# Mutating a nanobody against a DUF4160 domain-containing protein

Target sequence: MRVGAYKGYVISVFIRDEHCPPHVHVRGNGWDARFRFSFLDGDVELWDVEPERRQPPMAVLKEIRGAIMQRHYLARARRIWWEYLQTVCLENHSWDWEAREVLPGLLIQPGVYVIARARHDVVGQKTILNLVRAPGFVEIEL

Starting nanobody, numbered sequentially like the target: DVQLQASGGGSVQAGGSLRLSCVASQNGMEFYDMGWYRQVPGSQRERVALIHKRIKYYAGSVEGRFTISRDNAKNSIYLQMNNLKPEDSAVYYCRATDYTEYWGQGTQVTVSS

Computed backbone of the complex, before any changes:
């Protein structure tokens, strides 16, 4: 599913047989790059390029990363990923209340709560965490 | 020292709305954990809603009815309370914390059937 384009490079979320973490594909001439994005913040990182021998210059990849980080592109990527894949990729994660951050693992310790469910609110542009054994829930604005 | 001034409480009928305000005495409050707690006599204070930067917390009992917000220019946080229920009746306290805990004076919310 198309997210957009940057200087002719098509940016897409693939919706079949895709696995976590959340990512987009960017198709170039003879190469495909994956950039991972987040339902927790606006960060975007180059994951890989295939085939590696056809990787474009890093300056090009950095420009594409900057394009993907634009609010409109990220919102569309998150919407497509959520609507088709039905995950924000926080299964087997916990919330650290004091640090206000997500940690890998189903952790049992004071102030840390297992994430029971996580979802993306497309209209509200936020990620919502429901916690095991906590009397409330967390919203993360995107 | 931070001083917090809470206001906006009052009496309303069930289904009504109120907006609580909490004004802080100093700038830079965007770096503090801030929020609203409530207390019914004889009970411990309950966390109602918290805000720190882009992260909010809500008690499950207020889901879809209460919204916390922050206005850094006014050094203030707010609690918009909609569709109020009798069980929301309590004294509401504003709190700010970094390394030290600061509490405002409570503001009474009374929701009648």
């Amino acid at each position: 599913m198309r997210v957009g384009a940057y200087k002719g490079y098509v940016i897409s979320v693939f919706i079949r047989d895709e696995h976590c973490p959340p990512h987009v594909h960017v198709r170039g001439n003879g190469w495909d790059a994956r950039f991972r994005f987040s339902f927790l913040d606006g960060d975007v990182e180059l994951w890989d390029v295939e085939p590696e021998r056809r990787q474009p210059p890093m300056a090009v990849l950095k420009e594409i990363r900057g394009a993907i980080m634009q609010r409109h592109y990220l919102a569309r990527a998150r919407r497509i990923w959520w609507e088709y894949l039905q995950t924000v990729c926080l299964e087997n994660h916990s919330w650290d209340w004091e640090a206000r951050e997500v940690l890998p693992g189903l952790l049992i310790q004071p102030g840390v709560y297992v994430i029971a469910r996580a979802r993306h609110d497309v209209v509200g542009q936020k990620t919502i965490l429901n916690l095991v054994r906590a009397p409330g829930f967390v919203e993360i604005e995107l | 020292d931070v001083q917090l001034q809470a206001s906006g409480g009052g009496s309303v009928q069930a289904g009504g709305s109120l907006r609580l305000s909490c004004v802080a005495s100093q700038n830079g409050m965007e770096f503090y954990d801030m929020g609203w707690y409530r207390q019914v006599p004889g009970s411990q204070r309950e966390r109602v809603a918290l805000i720190h930067k882009r992260i909010k917390y809500y008690a499950g009992s207020v889901e879809g009815r209460f919204t916390i917000s922050r206005d850094n220019a006014k050094n203030s946080i707010y609690l918009q309370m909609n569709n109020l229920k009798p069980e929301d009746s309590a004294v509401y306290y504003c709190r700010a914390t970094d390394y030290t805990e600061y509490w405002g004076q409570g503001t009474q919310v009374t929701v009648s059937s």

All structures here are computed, and every gain, loss or tie in binding is a prediction rather than a measurement.

## D33T, T97V and D98R

Problem: The starting nanobody is the incumbent, the best design so far. Its Asp33, in CDR1, forms a salt bridge with target Arg100, while its CDR3 residues Thr97 and Asp98 make no lasting contact. Are D33T, T97V and D98R bad news for binding?

Solution: Yes, predicted binding suffers greatly. The variant has no reliable docked position, and the blame cannot be divided among the mutations.

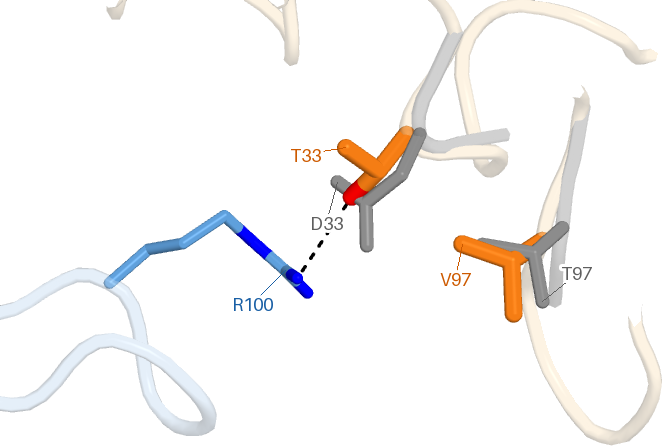
D33T and T97V near target Arg100, with old side chains gray, new ones orange and target residues blue. Here and below, any dashes link polar atoms that lie close in one sampled model; the discussion ignores those that don't recur across predictions.

## D33E and Y58R

Problem: Binder Asp33 pairs with target Arg100. Binder Tyr58, in CDR2, shares a backbone hydrogen bond with target Phe137 and rests against Phe137 and Glu139. Does the D33E, Y58R variant outperform the incumbent?

Solution: No, it is predicted to underperform badly, with no dependable binding geometry. Glutamate keeps the charge, so its extra length or the charged replacement for tyrosine may be responsible.

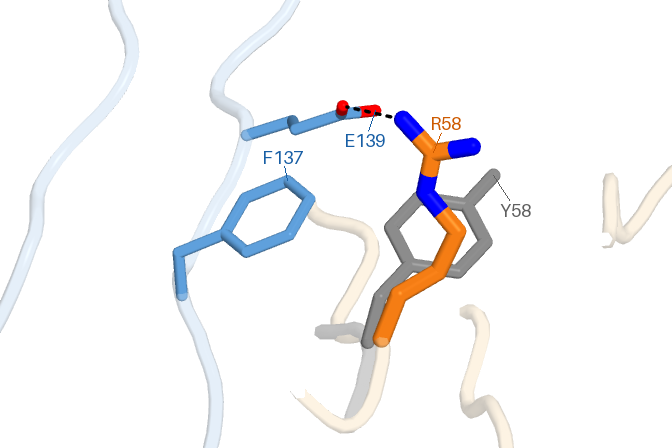
Y58R beside target Phe137 and Glu139.

## D33T and T100G

Problem: Binder Asp33 bridges to target Arg100, whereas binder Thr100, in CDR3, has no steady partner. Do D33T and T100G make the nanobody stickier?

Solution: No, it is predicted to be far less sticky, and its placement is uncertain. D33T recurs from the first variant, which makes it a suspect.

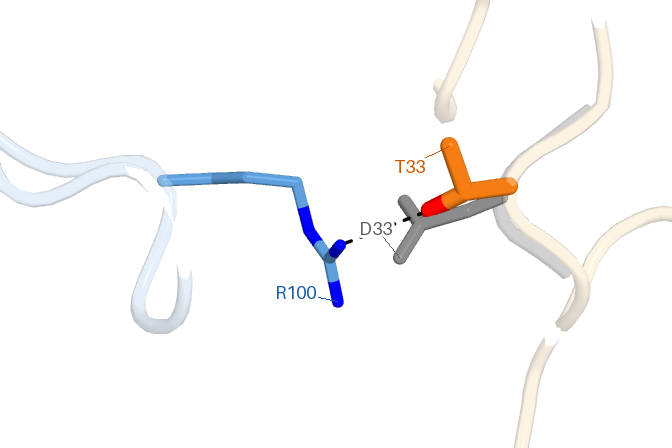
D33T near target Arg100.

## L50M, H52Y and Y58R

Problem: In CDR2, Leu50 touches target Trp97, His52 touches target Arg100, and Tyr58 lies against target Phe137 and Glu139. State how L50M, H52Y and Y58R alter the interaction.

Solution: The predicted interaction is greatly diminished, and no convincing complex emerges. Reshaping these contact residues together may spoil the fit.

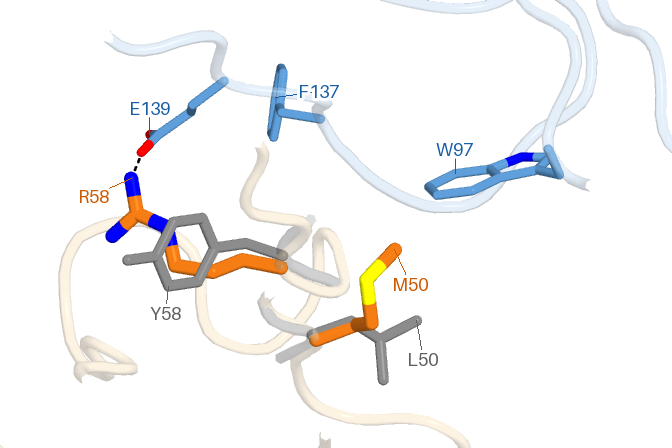
Y58R and L50M with target Trp97, Phe137 and Glu139.

## L50V and Y58E

Problem: Binder Leu50 meets target Trp97, and binder Tyr58 meets target Phe137 and Glu139. Do L50V and Y58E spell trouble for binding?

Solution: Yes, predicted binding falls steeply, leaving no trustworthy pose. The new glutamate could repel target Glu139, or the shorter valine could leave a gap.

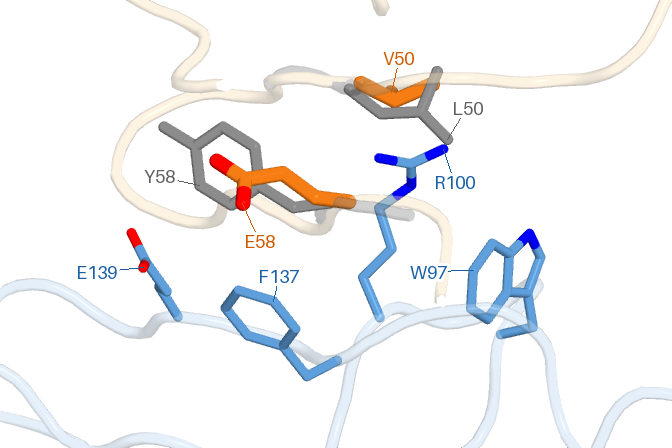
Y58E and L50V with target Trp97, Arg100, Phe137 and Glu139.

## Y58F

Problem: Y58F removes the hydroxyl from the binder ring lying against target Phe137 and Glu139. Does this variant outperform the incumbent?

Solution: No, they are predicted to perform alike, so the incumbent stays. Phenylalanine keeps the packing and the backbone hydrogen bond, suggesting that the hydroxyl is dispensable.

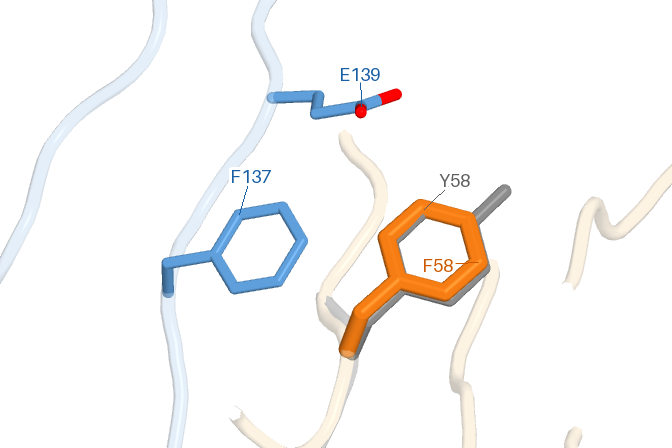
Y58F beside target Phe137 and Glu139.

## D33T

Problem: Binder Asp33, the salt-bridge partner of target Arg100, is now mutated alone. Does D33T make the nanobody stickier?

Solution: No, predicted binding is far weaker, with no reliable docking. This mutation could by itself account for both earlier losses involving it. Threonine may give up the charge without offering useful packing in return.

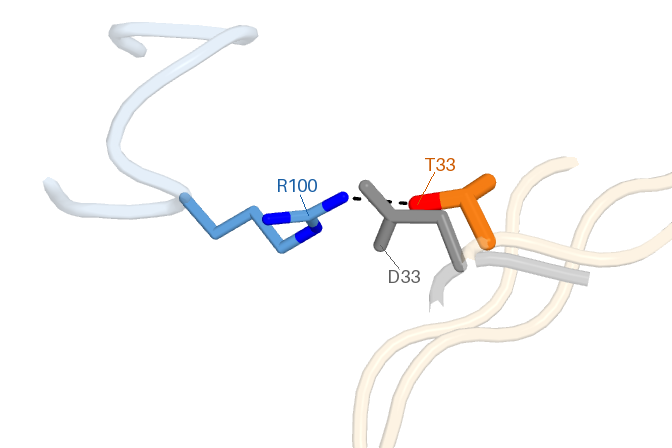
D33T alone near target Arg100.

## K56H and Y58L

Problem: Binder Lys56 makes a backbone hydrogen bond with target Glu139, and binder Tyr58 covers target Phe137 and Glu139. State how K56H and Y58L alter the interaction.

Solution: The predicted interaction is essentially unaltered, and neither mutation is kept. Leu58 preserves tyrosine's contacts, so a nonpolar side chain may suffice there. His56 keeps the backbone bond and adds a hydrogen bond to target Glu141, while binder Gly60 loses its bond to target Pro135.

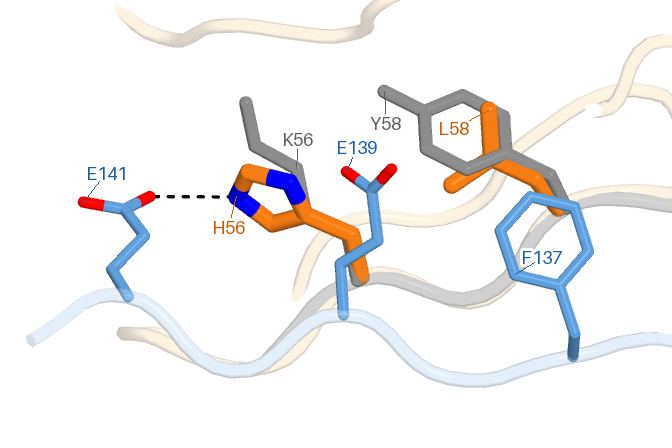
K56H and Y58L with target Phe137, Glu139 and Glu141.

## Y57N

Problem: Binder Tyr57 leans on target Trp97 and Gly136 and hydrogen-bonds to the Gly136 backbone. Is Y57N bad news for binding?

Solution: Yes, predicted binding suffers heavily. Asn57 still touches target Trp97, now joined by binder Arg47, but the Gly136 contacts and the bond from binder Gly60 to target Pro135 disappear. A small neutral amide may offer too little in exchange.

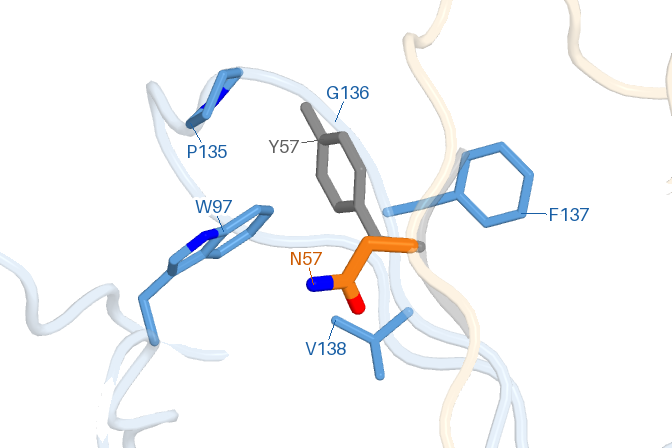
Y57N with target Trp97 and Pro135 through Val138.

## I55L and Y58L

Problem: Binder Ile55 nestles against target Trp95 and Arg100, and binder Tyr58 against target Phe137 and Glu139. Does the I55L, Y58L variant outperform the incumbent?

Solution: No, it is predicted to underperform by a wide margin. The contacts do not explain this: they persist, and Leu55 also reaches target Ile140. Since Y58L was tolerated alongside K56H, suspicion falls on leucine's different branching at position 55.

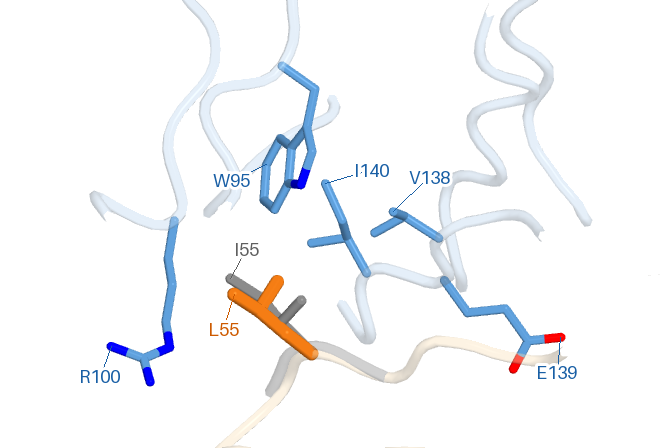
I55L with target Trp95, Arg100 and Val138 through Ile140.

## G28N, F31D and Y57D

Problem: Gly28 and Phe31, in CDR1, have no steady partners, while binder Tyr57 contacts target Trp97 and Gly136. Do G28N, F31D and Y57D make the nanobody stickier?

Solution: Yes, it is predicted to be stickier and becomes the incumbent. Asn28 and Asp31 make no lasting contact. Asp57 shows much the same gains and losses as Asn57, and binder Lys56 now touches target Glu141. Added negative charge may suit target Arg100, but no mutation can be credited individually.

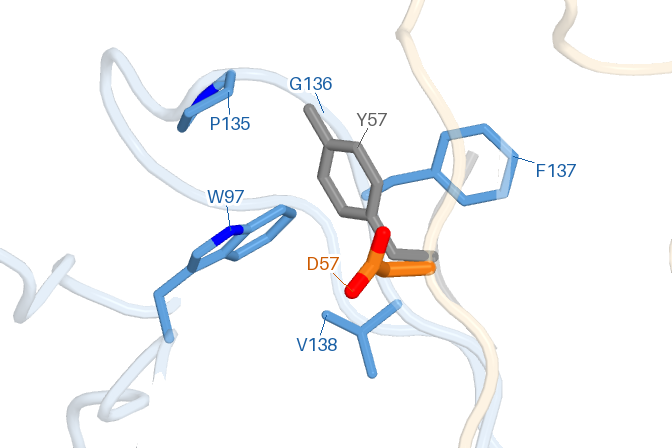
Y57D with target Trp97 and Pro135 through Val138.

## Y58H

Problem: Binder Tyr58 still sits against target Phe137 and Glu139. State how Y58H alters the interaction.

Solution: The predicted interaction is sharply diminished. His58 holds on to target Phe137 but not Glu139, and binder Lys56 slips off target Glu141. Histidine is probably too polar for a spot that accepts phenylalanine and leucine.

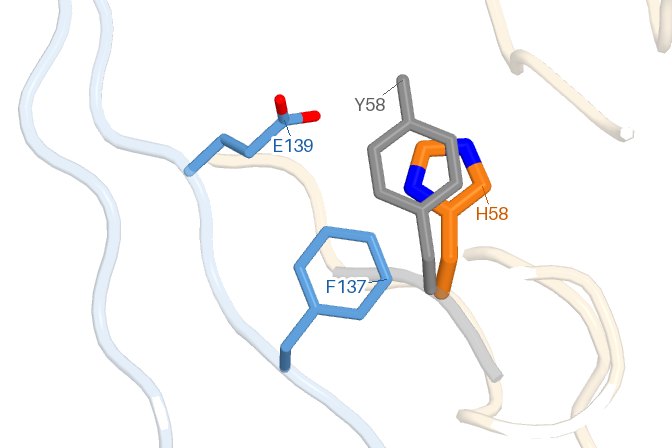
Y58H beside target Phe137 and Glu139.

## D33P

Problem: Binder Asp33 retains its salt bridge with target Arg100. Is D33P bad news for binding?

Solution: No, good news: predicted binding rises, giving a new incumbent. Pro33 presses against target Arg100, which gains a hydrogen bond from binder His52. Binder Arg47 forms a salt bridge with target Glu98, and binder Asp57 reaches target Val138, though binder Lys56 leaves target Glu141. The original salt bridge is thus replaceable, perhaps because proline's rigid ring supplies packing that threonine cannot.

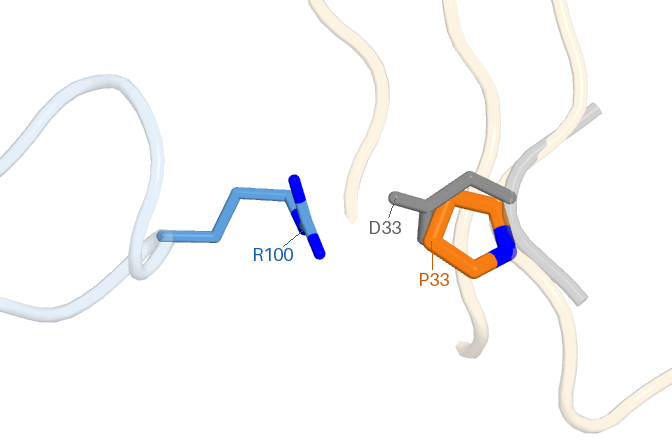
D33P near target Arg100.

## D98G

Problem: Binder Asp98, in CDR3, has no persistent target contact. Does the D98G variant outperform the incumbent?

Solution: No, their predicted binding is similar, and the incumbent stays. Glycine has no steady partner either, so this position probably contributes little.

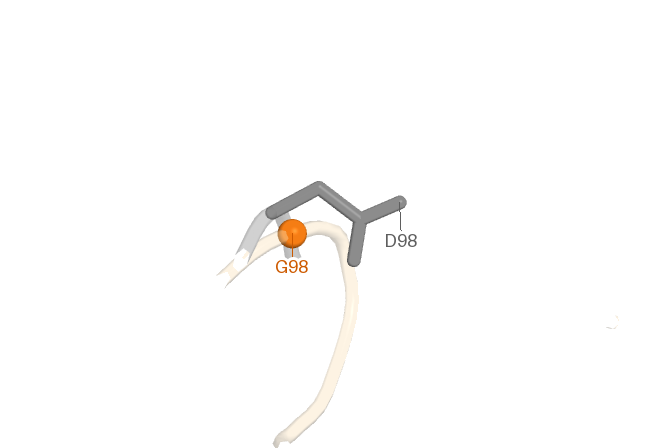
D98G, with no target residue close enough to draw.

## L50I, K56G and D57E

Problem: Binder Leu50 now only grazes target Arg100, Lys56 bonds to the target's Glu139 backbone, and Asp57 touches the target's Trp97 and Val138. Do L50I, K56G and D57E make the nanobody stickier?

Solution: No, it is predicted to be much less sticky. Ile50 and Gly56 keep the old contacts, while Glu57 trades target Val138 for a salt bridge with target Arg100. The Pro33 packing, His52 hydrogen bond and Arg47 salt bridge all vanish, suggesting that the new pairing disrupts a better arrangement.

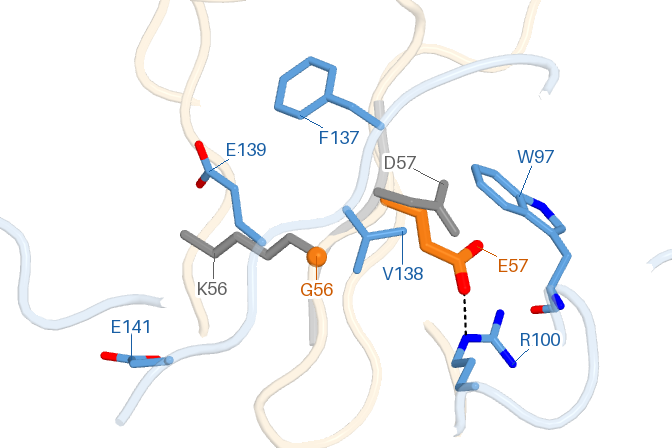
D57E and K56G with target Trp97, Arg100, Phe137, Val138, Glu139 and Glu141.

## H52E, I55W and A59W

Problem: Binder His52 hydrogen-bonds to target Arg100, Ile55 touches the target's Trp95 and Arg100, and Ala59 brushes the target's Pro135 through Phe137. State how H52E, I55W and A59W alter the interaction.

Solution: The predicted interaction is diminished. Binder Glu52 and Asp57 form salt bridges with target Arg100, Trp55 adds target Ile140, and Trp59 meets target Trp97 and Pro135. However, binder Pro33 and Arg47 lose their contacts, possibly displaced by the added bulk.

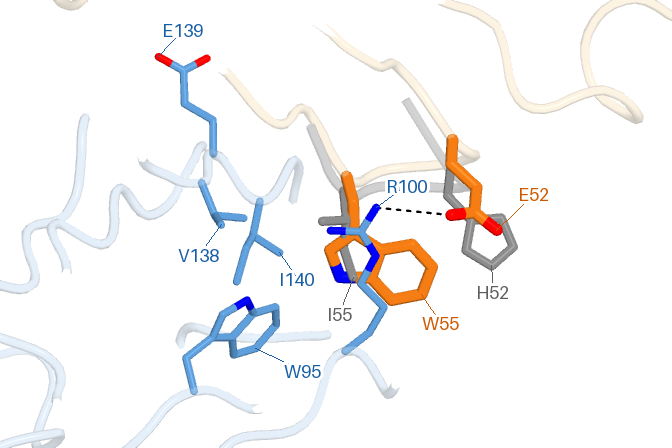
I55W and H52E with target Trp95, Arg100 and Val138 through Ile140.

## L50I, D57Y and A59S

Problem: Binder Leu50 and Ala59 only skim the target, while Asp57 touches the target's Trp97 and Val138. Do L50I, D57Y and A59S spell trouble for binding?

Solution: Yes, predicted binding drops sharply. Ile50 loses touch and Ser59 remains marginal. Tyr57 regains target Gly136 and binder Gly60 regains target Pro135, but the Val138 contact and the salt bridge from binder Arg47 to target Glu98 are lost. That appears to be a poor trade.

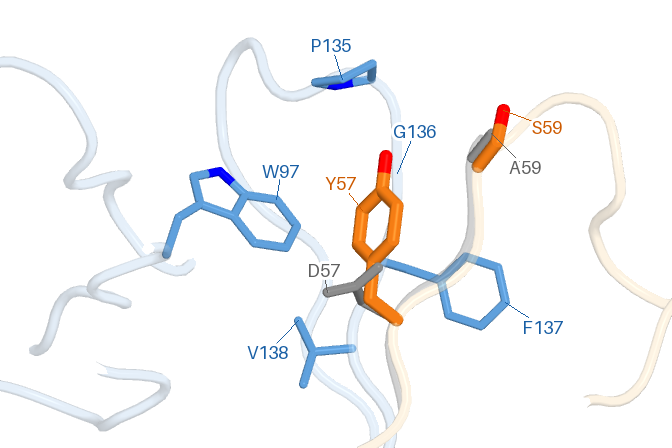
D57Y and A59S with target Trp97 and Pro135 through Val138.

## Y32W and Y99R

Problem: Neither Tyr32 in CDR1 nor Tyr99 in CDR3 steadily contacts the target. Does the Y32W, Y99R variant outperform the incumbent?

Solution: Yes, it is predicted to outperform and takes over. Neither new side chain makes a lasting contact, so the interface does not explain the gain.

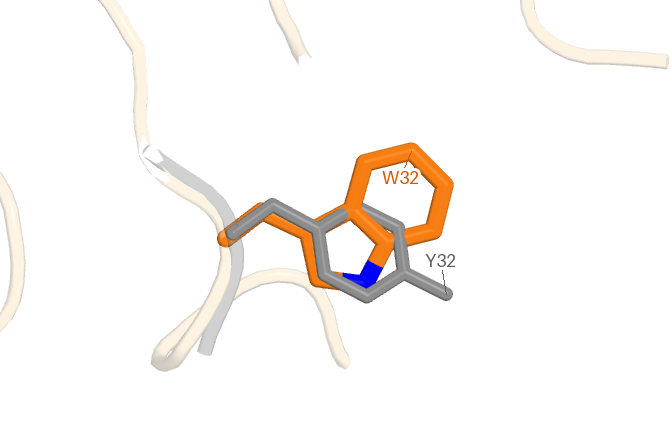
Y32W, with no target residue close enough to draw.

## What this target wants

The best design carries G28N, F31D, Y32W, D33P, Y57D and Y99R. Its interface is modelled confidently, and its predicted binding is far better than at the start.

Final sequence: DVQLQASGGGSVQAGGSLRLSCVASQNNMEDWPMGWYRQVPGSQRERVALIHKRIKDYAGSVEGRFTISRDNAKNSIYLQMNNLKPEDSAVYYCRATDRTEYWGQGTQVTVSS

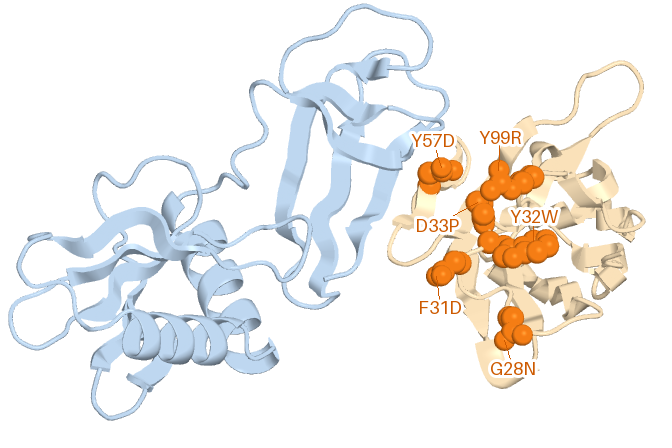
The final complex, with the target pale blue, the binder pale orange and mutated side chains as orange spheres.

The predictions favor an interface carried by CDR2, with binder Arg54, Lys56 and Tyr58 making backbone hydrogen bonds to target Glu141, Glu139 and Phe137, respectively. Position 58 suits tyrosine or a nonpolar side chain such as phenylalanine or leucine, and position 55 does best with isoleucine against target Trp95 and Arg100.

Around target Arg100, the predictions favor binder Pro33 for packing and His52 for hydrogen bonding. Short, acidic Asp57 fits by target Trp97 and Val138, although it arrives with other mutations. Basic binder residues Arg47 and Lys56 pair with target Glu98 and Glu141.

They disfavor threonine at binder position 33, asparagine at 57 and histidine at 58, as well as combinations that put a charge at 58 or replace Leu50 or Ile55. Extra salt bridges to target Arg100 bring no predicted gain in variants that lose the Pro33 and Arg47 contacts.